# Editing a nanobody against antitoxin HigA

Target, antitoxin HigA from Bacteroidales (possibly one domain): MNTQTRHFFDPAKLPAVYHPGETLYEKLQEMGMEVKEFATKISIPEEVIVSVIKGQGSITPKMAETFEMITKIPAYMWLRHQKSYDDFIARKKTSL

Starting nanobody, numbered sequentially: EVQLVESGGGLVQAGGSLRLSCVASGIRFGLYHMAWYRQPPGNERDWVATILLKRTFYADSVKGRFTVSRDNAKNTLYLQMNSLEPEDTATYYCWDYFFDIWGQGTLVTVSS

Modelled complex:
């Protein structure tokens, strides 16, 4: 069933919509790993990882695979999180 | 697929406490972006609390009184509600951000 925006989801009343970068940063802190160290381990430029953490960059399928290798959070969860975030942002824009 | 079932609601006097549970079924890697919402009678659904991996966030109206937590071994999200007030009367829903699914809700009634 395909419903246009779920009415019980008012974006103005959902302050808890968080970018997957929040989860990445929290996981790195849990692991005691600095962002620079993480970026080096997965061979992705630090500025790209920082952009994801700030909620500005998106997680690509390739990134999700490398995130899984280090964080042990499955790649499909990273991608699902990114899609859910993008979908909520898109609904917020169209509700105006 | 993934389903959420809330429980633990009921009638309680003002000043009392309740603990709500939200059991998730299905294959998941831990519960780590979940939220509680509530819908007071005749009103819109309001955000109550969110939990990421460890970080928790609360609406101002419940800070200091409500605590969200989870037990990943049991696939269960909890909401501990203390110092309940009549204004806390509502149907409480848990929400899984990743799958964008809600439970059926559990009714909490706080009598004065």

All structures and binding outcomes here are computed, not measured.

## 1. L53F/F99G

Q: Binder L53 (CDR2) contacts target T23, E26 and K27, and F99 (CDR3) contacts target R80. What is the predicted verdict on L53F/F99G?

A: Unfavourable; binding goes down. No reliable pose emerges. Glycine removes the ring against R80 and may loosen CDR3, but either edit could be responsible.

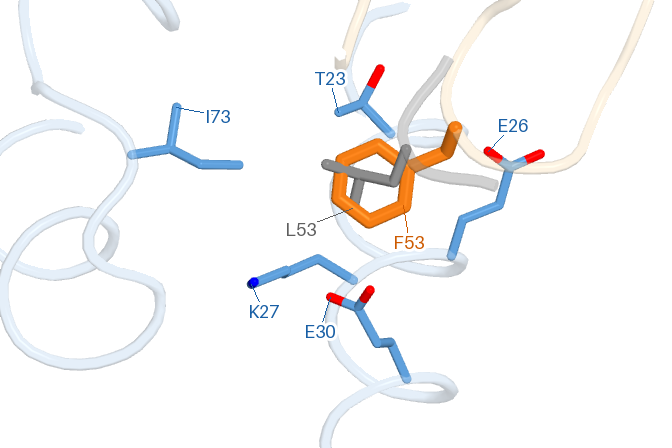
L53F near target T23, E26 and K27, with the old side chain gray, the new orange and target residues blue. Dashes in these pictures mark polar contacts in a single prediction; only those that persist from model to model count as bonds in the text.

## 2. T50D/Y97F/F98L

Q: Binder T50 (CDR2) touches target A16. In CDR3, Y97 meets target V17, H81, S84 and Y85, and F98 meets M77, R80 and H81. With T50D/Y97F/F98L, would predicted binding remain the same?

A: No, it would decrease, and the pose is uncertain. Placing a charge against nonpolar A16 may be costly.

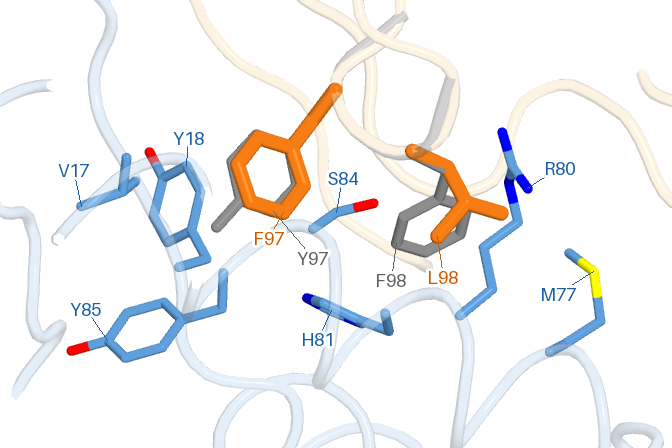
Y97F/F98L near target V17, M77, H81 and S84.

## 3. T50S/L53Y/Y97M

Q: Binder T50, L53 and Y97 rest on target A16, T23 and V17 respectively, among others. Does T50S/L53Y/Y97M tighten or loosen the modelled complex?

A: Neither; it is about unchanged. S50 touches target P15, Y53 hydrogen-bonds to target E30, and M97 only grazes target S84. Binder K54 gains a salt bridge to E30, perhaps offsetting lost backbone bonds to target E26.

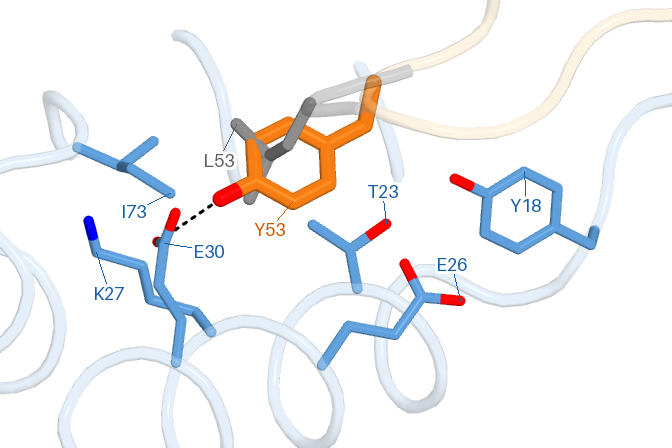
L53Y near target T23 and E30.

## 4. L53N/R55K/F98S

Q: Binder R55 (CDR2) salt-bridges target E22, while L53 and F98 lie against target helices. Does L53N/R55K/F98S show enhanced predicted affinity?

A: No, diminished, with no dependable pose. Lysine keeps the charge, but the two small polar replacements probably sacrifice packing.

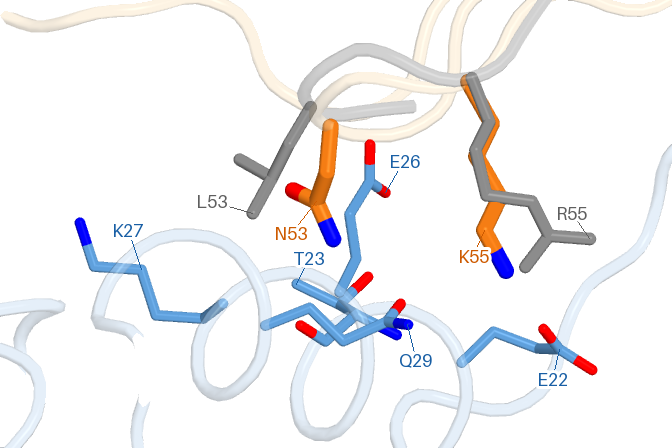
L53N/R55K overlaid on the earlier pose, near target E22, T23 and E26.

## 5. R55N/F98Q

Q: Binder R55 contacts target E22 and E26, and F98 lies on target M77 and H81. In what direction, if any, would R55N/F98Q move predicted binding?

A: Downward, and the placement is unreliable. Asparagine cannot form a salt bridge, and polar glutamine may suit M77 poorly.

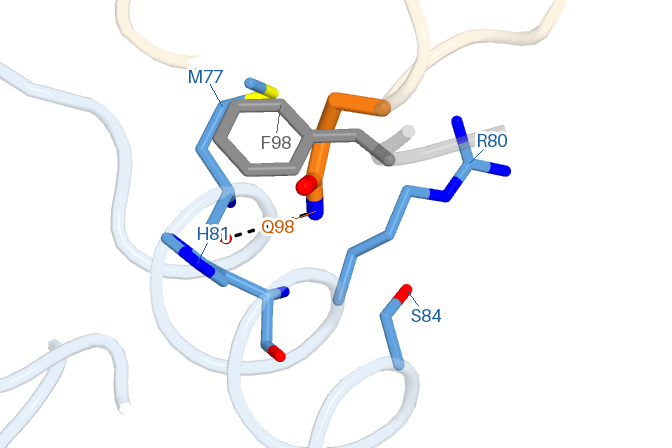
F98Q near target M77, R80 and H81.

## 6. Y32Q/R55M/Y97L

Q: Binder Y32 (CDR1) touches target I73, R55 pairs with target E22, and Y97 hydrogen-bonds to target Y85's backbone. What is the predicted verdict on Y32Q/R55M/Y97L?

A: Very unfavourable; binding falls sharply. No trustworthy pose forms, possibly because two rings and a charge disappear together.

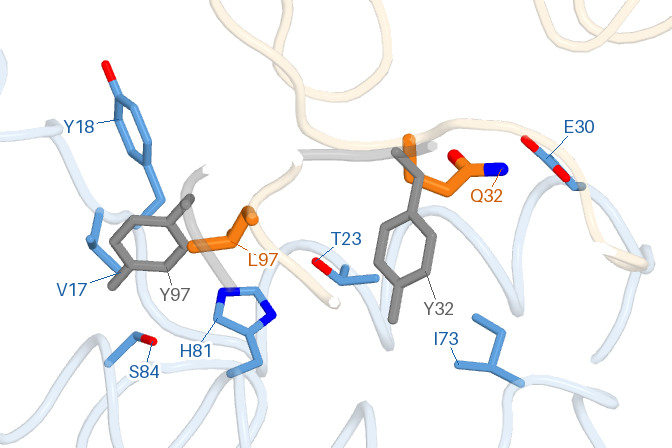
Y32Q/Y97L near target V17, I73 and H81.

## 7. F29L/T50E/R55T

Q: Binder F29 (CDR1), T50 and R55 contact target P74, A16 and E22 respectively. With F29L/T50E/R55T, would predicted binding hold steady?

A: No, it would decrease greatly, leaving the pose in doubt. Adding negative charge while removing positive charge plausibly disfavours acidic target E22 and E26.

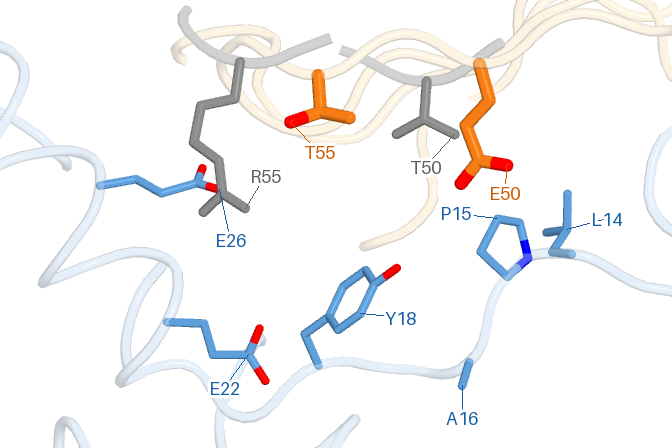
T50E/R55T near target A16, E22 and E26.

## 8. T50P/F98A

Q: Binder T50 touches target A16, and F98 covers target M77 and H81. Does T50P/F98A tighten or loosen the modelled complex?

A: It loosens it, and no clear pose emerges. Proline may distort the binder's strand, while alanine offers little packing surface.

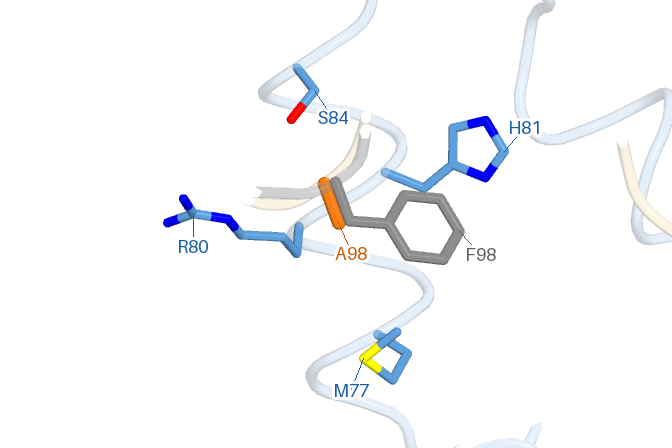
F98A overlaid on the earlier pose, near target M77 and H81.

## 9. Y97H/F98M

Q: Binder Y97 and F98 share target H81, with Y97 also reaching V17 and S84, and F98 reaching M77. Does Y97H/F98M show enhanced predicted affinity?

A: Yes, enhanced; this becomes the best design so far. H97 retains target V17 and S84. M98 lies against target M77, R80 and H81, making backbone hydrogen bonds to R80 and S84. Flexible methionine may fit this helix better, though neither edit is tested alone.

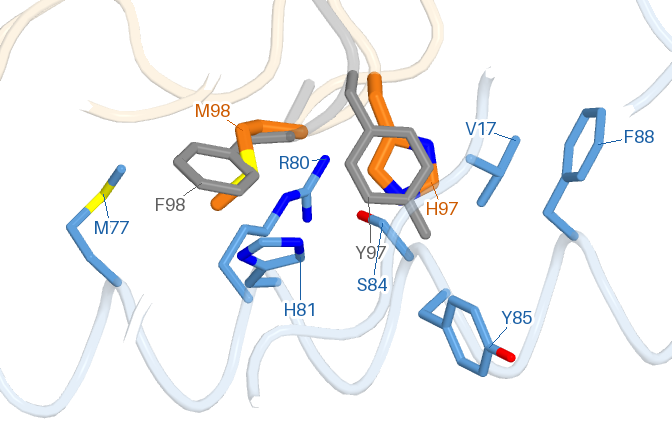
Y97H/F98M near target M77, R80, H81 and S84.

## 10. L53D/R55K

Q: Binder L53 and R55 both contact target E26, and R55 also pairs with E22. Which way would L53D/R55K move predicted binding?

A: Steeply downward, without a credible pose. Aspartate probably gives up packing and repels E26.

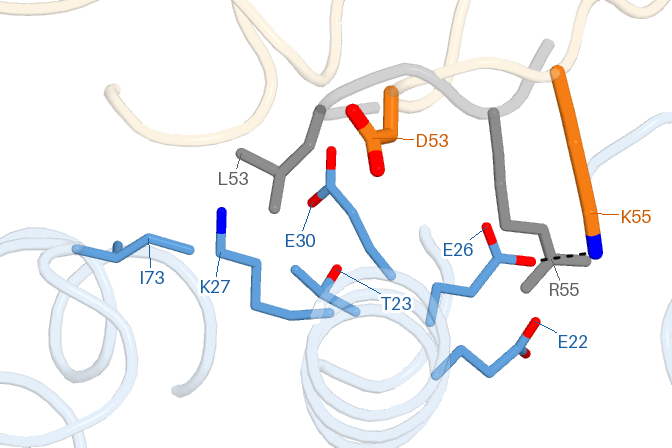
L53D/R55K near target E22 and E26.

## 11. T50M/K54S/R55N

Q: Binder T50 now touches target Y18, K54 (CDR2) makes a backbone hydrogen bond with target E26, and R55 pairs with target E22. What is the predicted verdict on T50M/K54S/R55N?

A: Very unfavourable; binding drops heavily, and the pose is unresolved. Removing two positive charges beside an acidic patch may contribute, as may methionine's bulk.

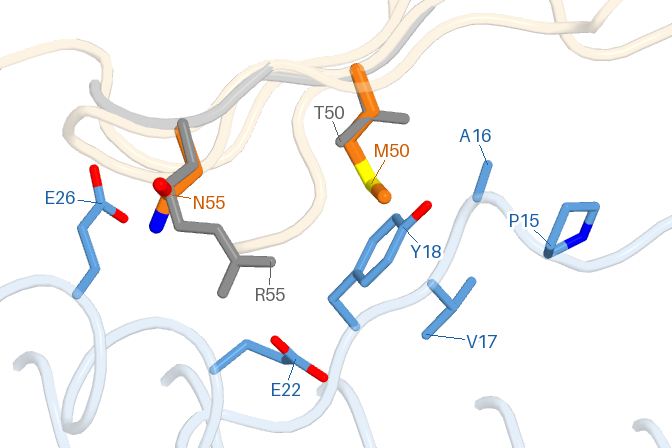
T50M/R55N overlaid on the earlier pose, near target Y18, E22 and E26.

## 12. T50V/D100P

Q: Binder T50 touches target Y18, and D100 (CDR3) salt-bridges target R91. With T50V/D100P, would predicted binding remain the same?

A: No, it would increase, so both edits carry forward. V50 contacts target A16 and Y18, while P100 loses the salt bridge and just brushes target S84. Valine may suit this nonpolar spot and proline may stiffen CDR3; their shares are unknown.

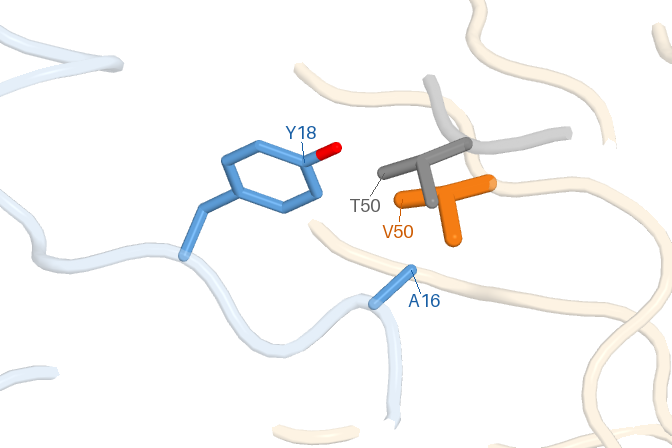
T50V near target A16 and Y18.

## 13. F57H/F99T

Q: Binder F57 (CDR2) rests on target Y18, and F99 on target R80. Does F57H/F99T tighten or loosen the modelled complex?

A: It loosens it considerably. H57 keeps Y18 and hydrogen-bonds to target E22, but T99 makes no lasting contact. The pose shifts and binder H33 loses target V17 and Y18, which probably outweighs the new bond.

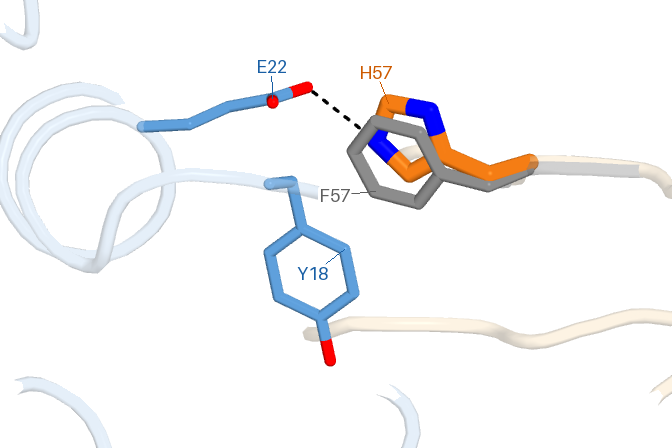
F57H near target Y18 and E22, with the old binder overlaid on the new pose.

## 14. G30D/L52A/H97Y

Q: Binder G30 (CDR1) grazes target M77, L52 (CDR2) touches target Y18, and H97 contacts target H81, S84 and Y85. Does G30D/L52A/H97Y show enhanced predicted affinity?

A: No, greatly diminished, with no reliable pose. Tyrosine was tolerated at 97 earlier, so the new charge or lost leucine may matter more.

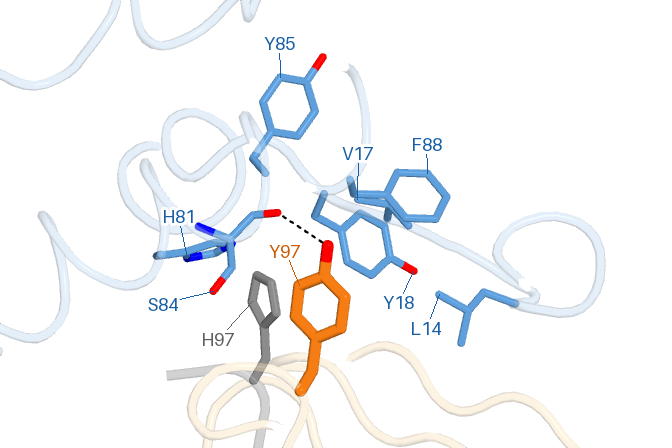
H97Y near target H81, S84 and Y85.

## 15. F29Q/L53I/K54L

Q: Binder F29 now has no stable contact, L53 touches target T23, E26 and K27, and K54's backbone bonds to target E26. Where would F29Q/L53I/K54L move predicted binding?

A: Far downward. Q29 skims target M77, while I53 and L54 both meet target E26 and E30. The pose shifts, and binder Y32 loses target T23 and H81. Nonpolar contacts with glutamates may be poor compensation.

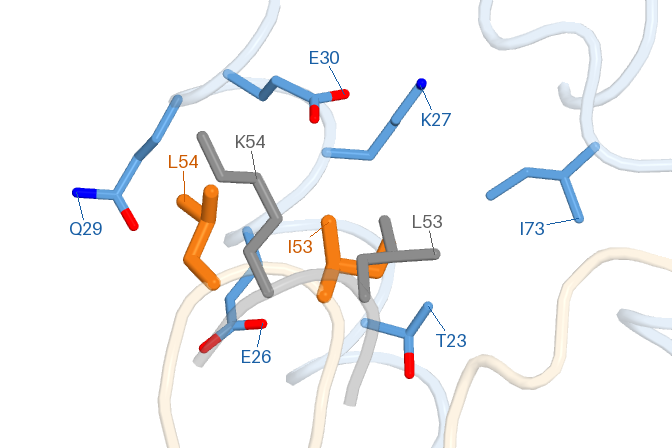
L53I/K54L near target E26, K27 and E30.

## 16. H33W/L52I/L53W

Q: Binder H33 (CDR1) hydrogen-bonds to target A16, Y18 and H81. Binder L52 touches target Y18, and L53 meets T23, E26 and K27. What is the predicted verdict on H33W/L52I/L53W?

A: Favourable; binding goes up, and all three edits are kept. In a shifted pose, W33 contacts target V17, H81 and S84, W53 contacts target T23 and I73, and I52 grazes H81. Binder F29 gains target K72, I73 and P74. Broad aromatic packing may outweigh the lost hydrogen bonds.

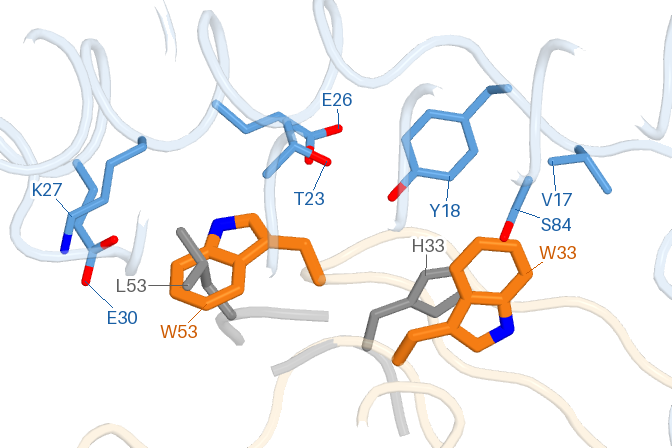
H33W/L53W near target V17, T23 and S84.

## 17. R55H

Q: Binder R55 now lies on target Y18 and salt-bridges E22 and E26. If R55H were the only difference from the best design so far, would predicted binding remain the same?

A: Yes, roughly, so R55 stays. H55 keeps Y18 and hydrogen-bonds to E26, suggesting that the salt bridges are replaceable in this pose.

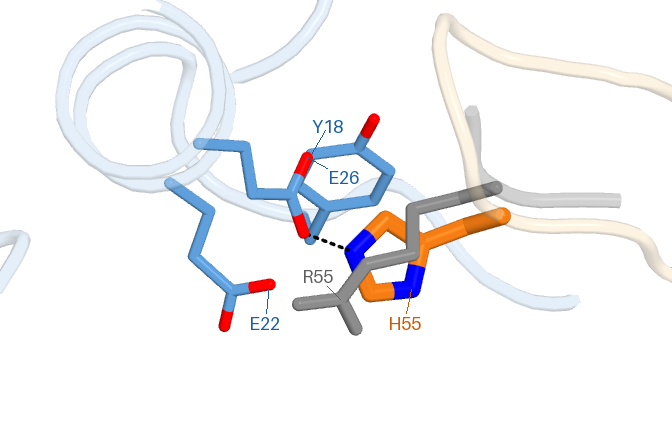
R55H near target Y18, E22 and E26.

## 18. F57M

Q: Binder F57 contacts target P15, A16 and Y18. Does F57M tighten or loosen the modelled complex?

A: It tightens it, and the edit is kept. M57 contacts target L14 and A16, and binder W102 gains target H7. A flexible nonpolar chain may follow this target loop better than a rigid ring.

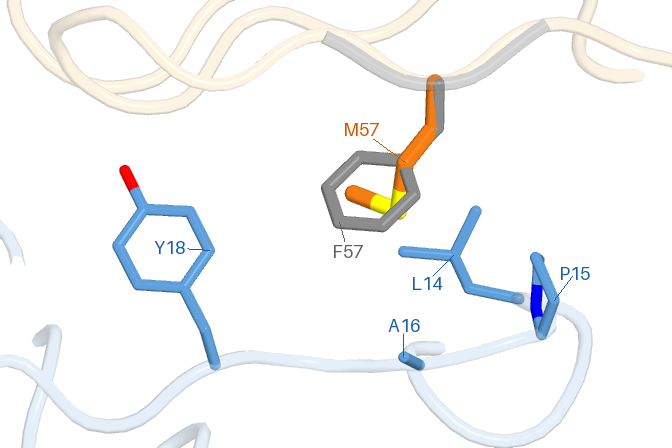
F57M near target L14, P15, A16 and Y18.

## What the predictions favor

The overall best design carries H33W/T50V/L52I/L53W/F57M/Y97H/F98M/D100P. It is predicted to bind far better than the start, with a confidently modelled interface.

Final sequence: EVQLVESGGGLVQAGGSLRLSCVASGIRFGLYWMAWYRQPPGNERDWVAVIIWKRTMYADSVKGRFTVSRDNAKNTLYLQMNSLEPEDTATYYCWDHMFPIWGQGTLVTVSS

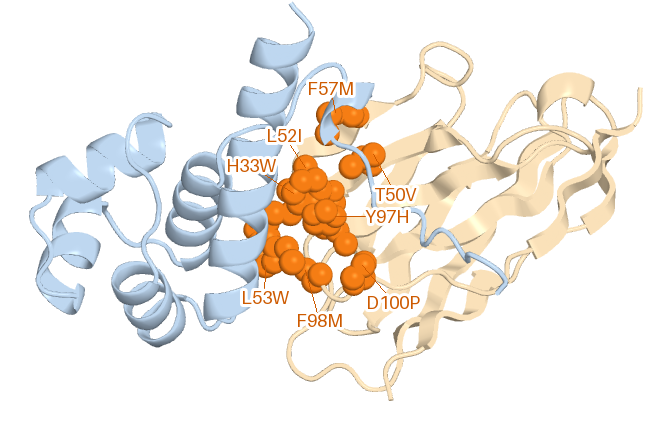
The final complex, with the target pale blue, the binder pale orange and changed side chains as orange spheres.

The predictions favor aromatic side chains at binder 29, 32 and 53 around target I73, and tryptophan at 33 against target V17 and H81. The target loop from F9 to A16 takes largely nonpolar partners: framework Y37 and W47, V50, M57 and W95. In CDR3, they favor H97, hydrogen-bonded to target S84, alongside M98 on target M77 and R80. Binder 55 can be arginine or histidine, each touching target Y18 and making a polar contact with E26.

The predictions disfavor variants with acidic residues at binder 50 or 53, small or polar residues at 98, or no ring at 99. These warnings come from combined edits, mostly with uncertain poses; only F57M is shown to improve predicted binding on its own.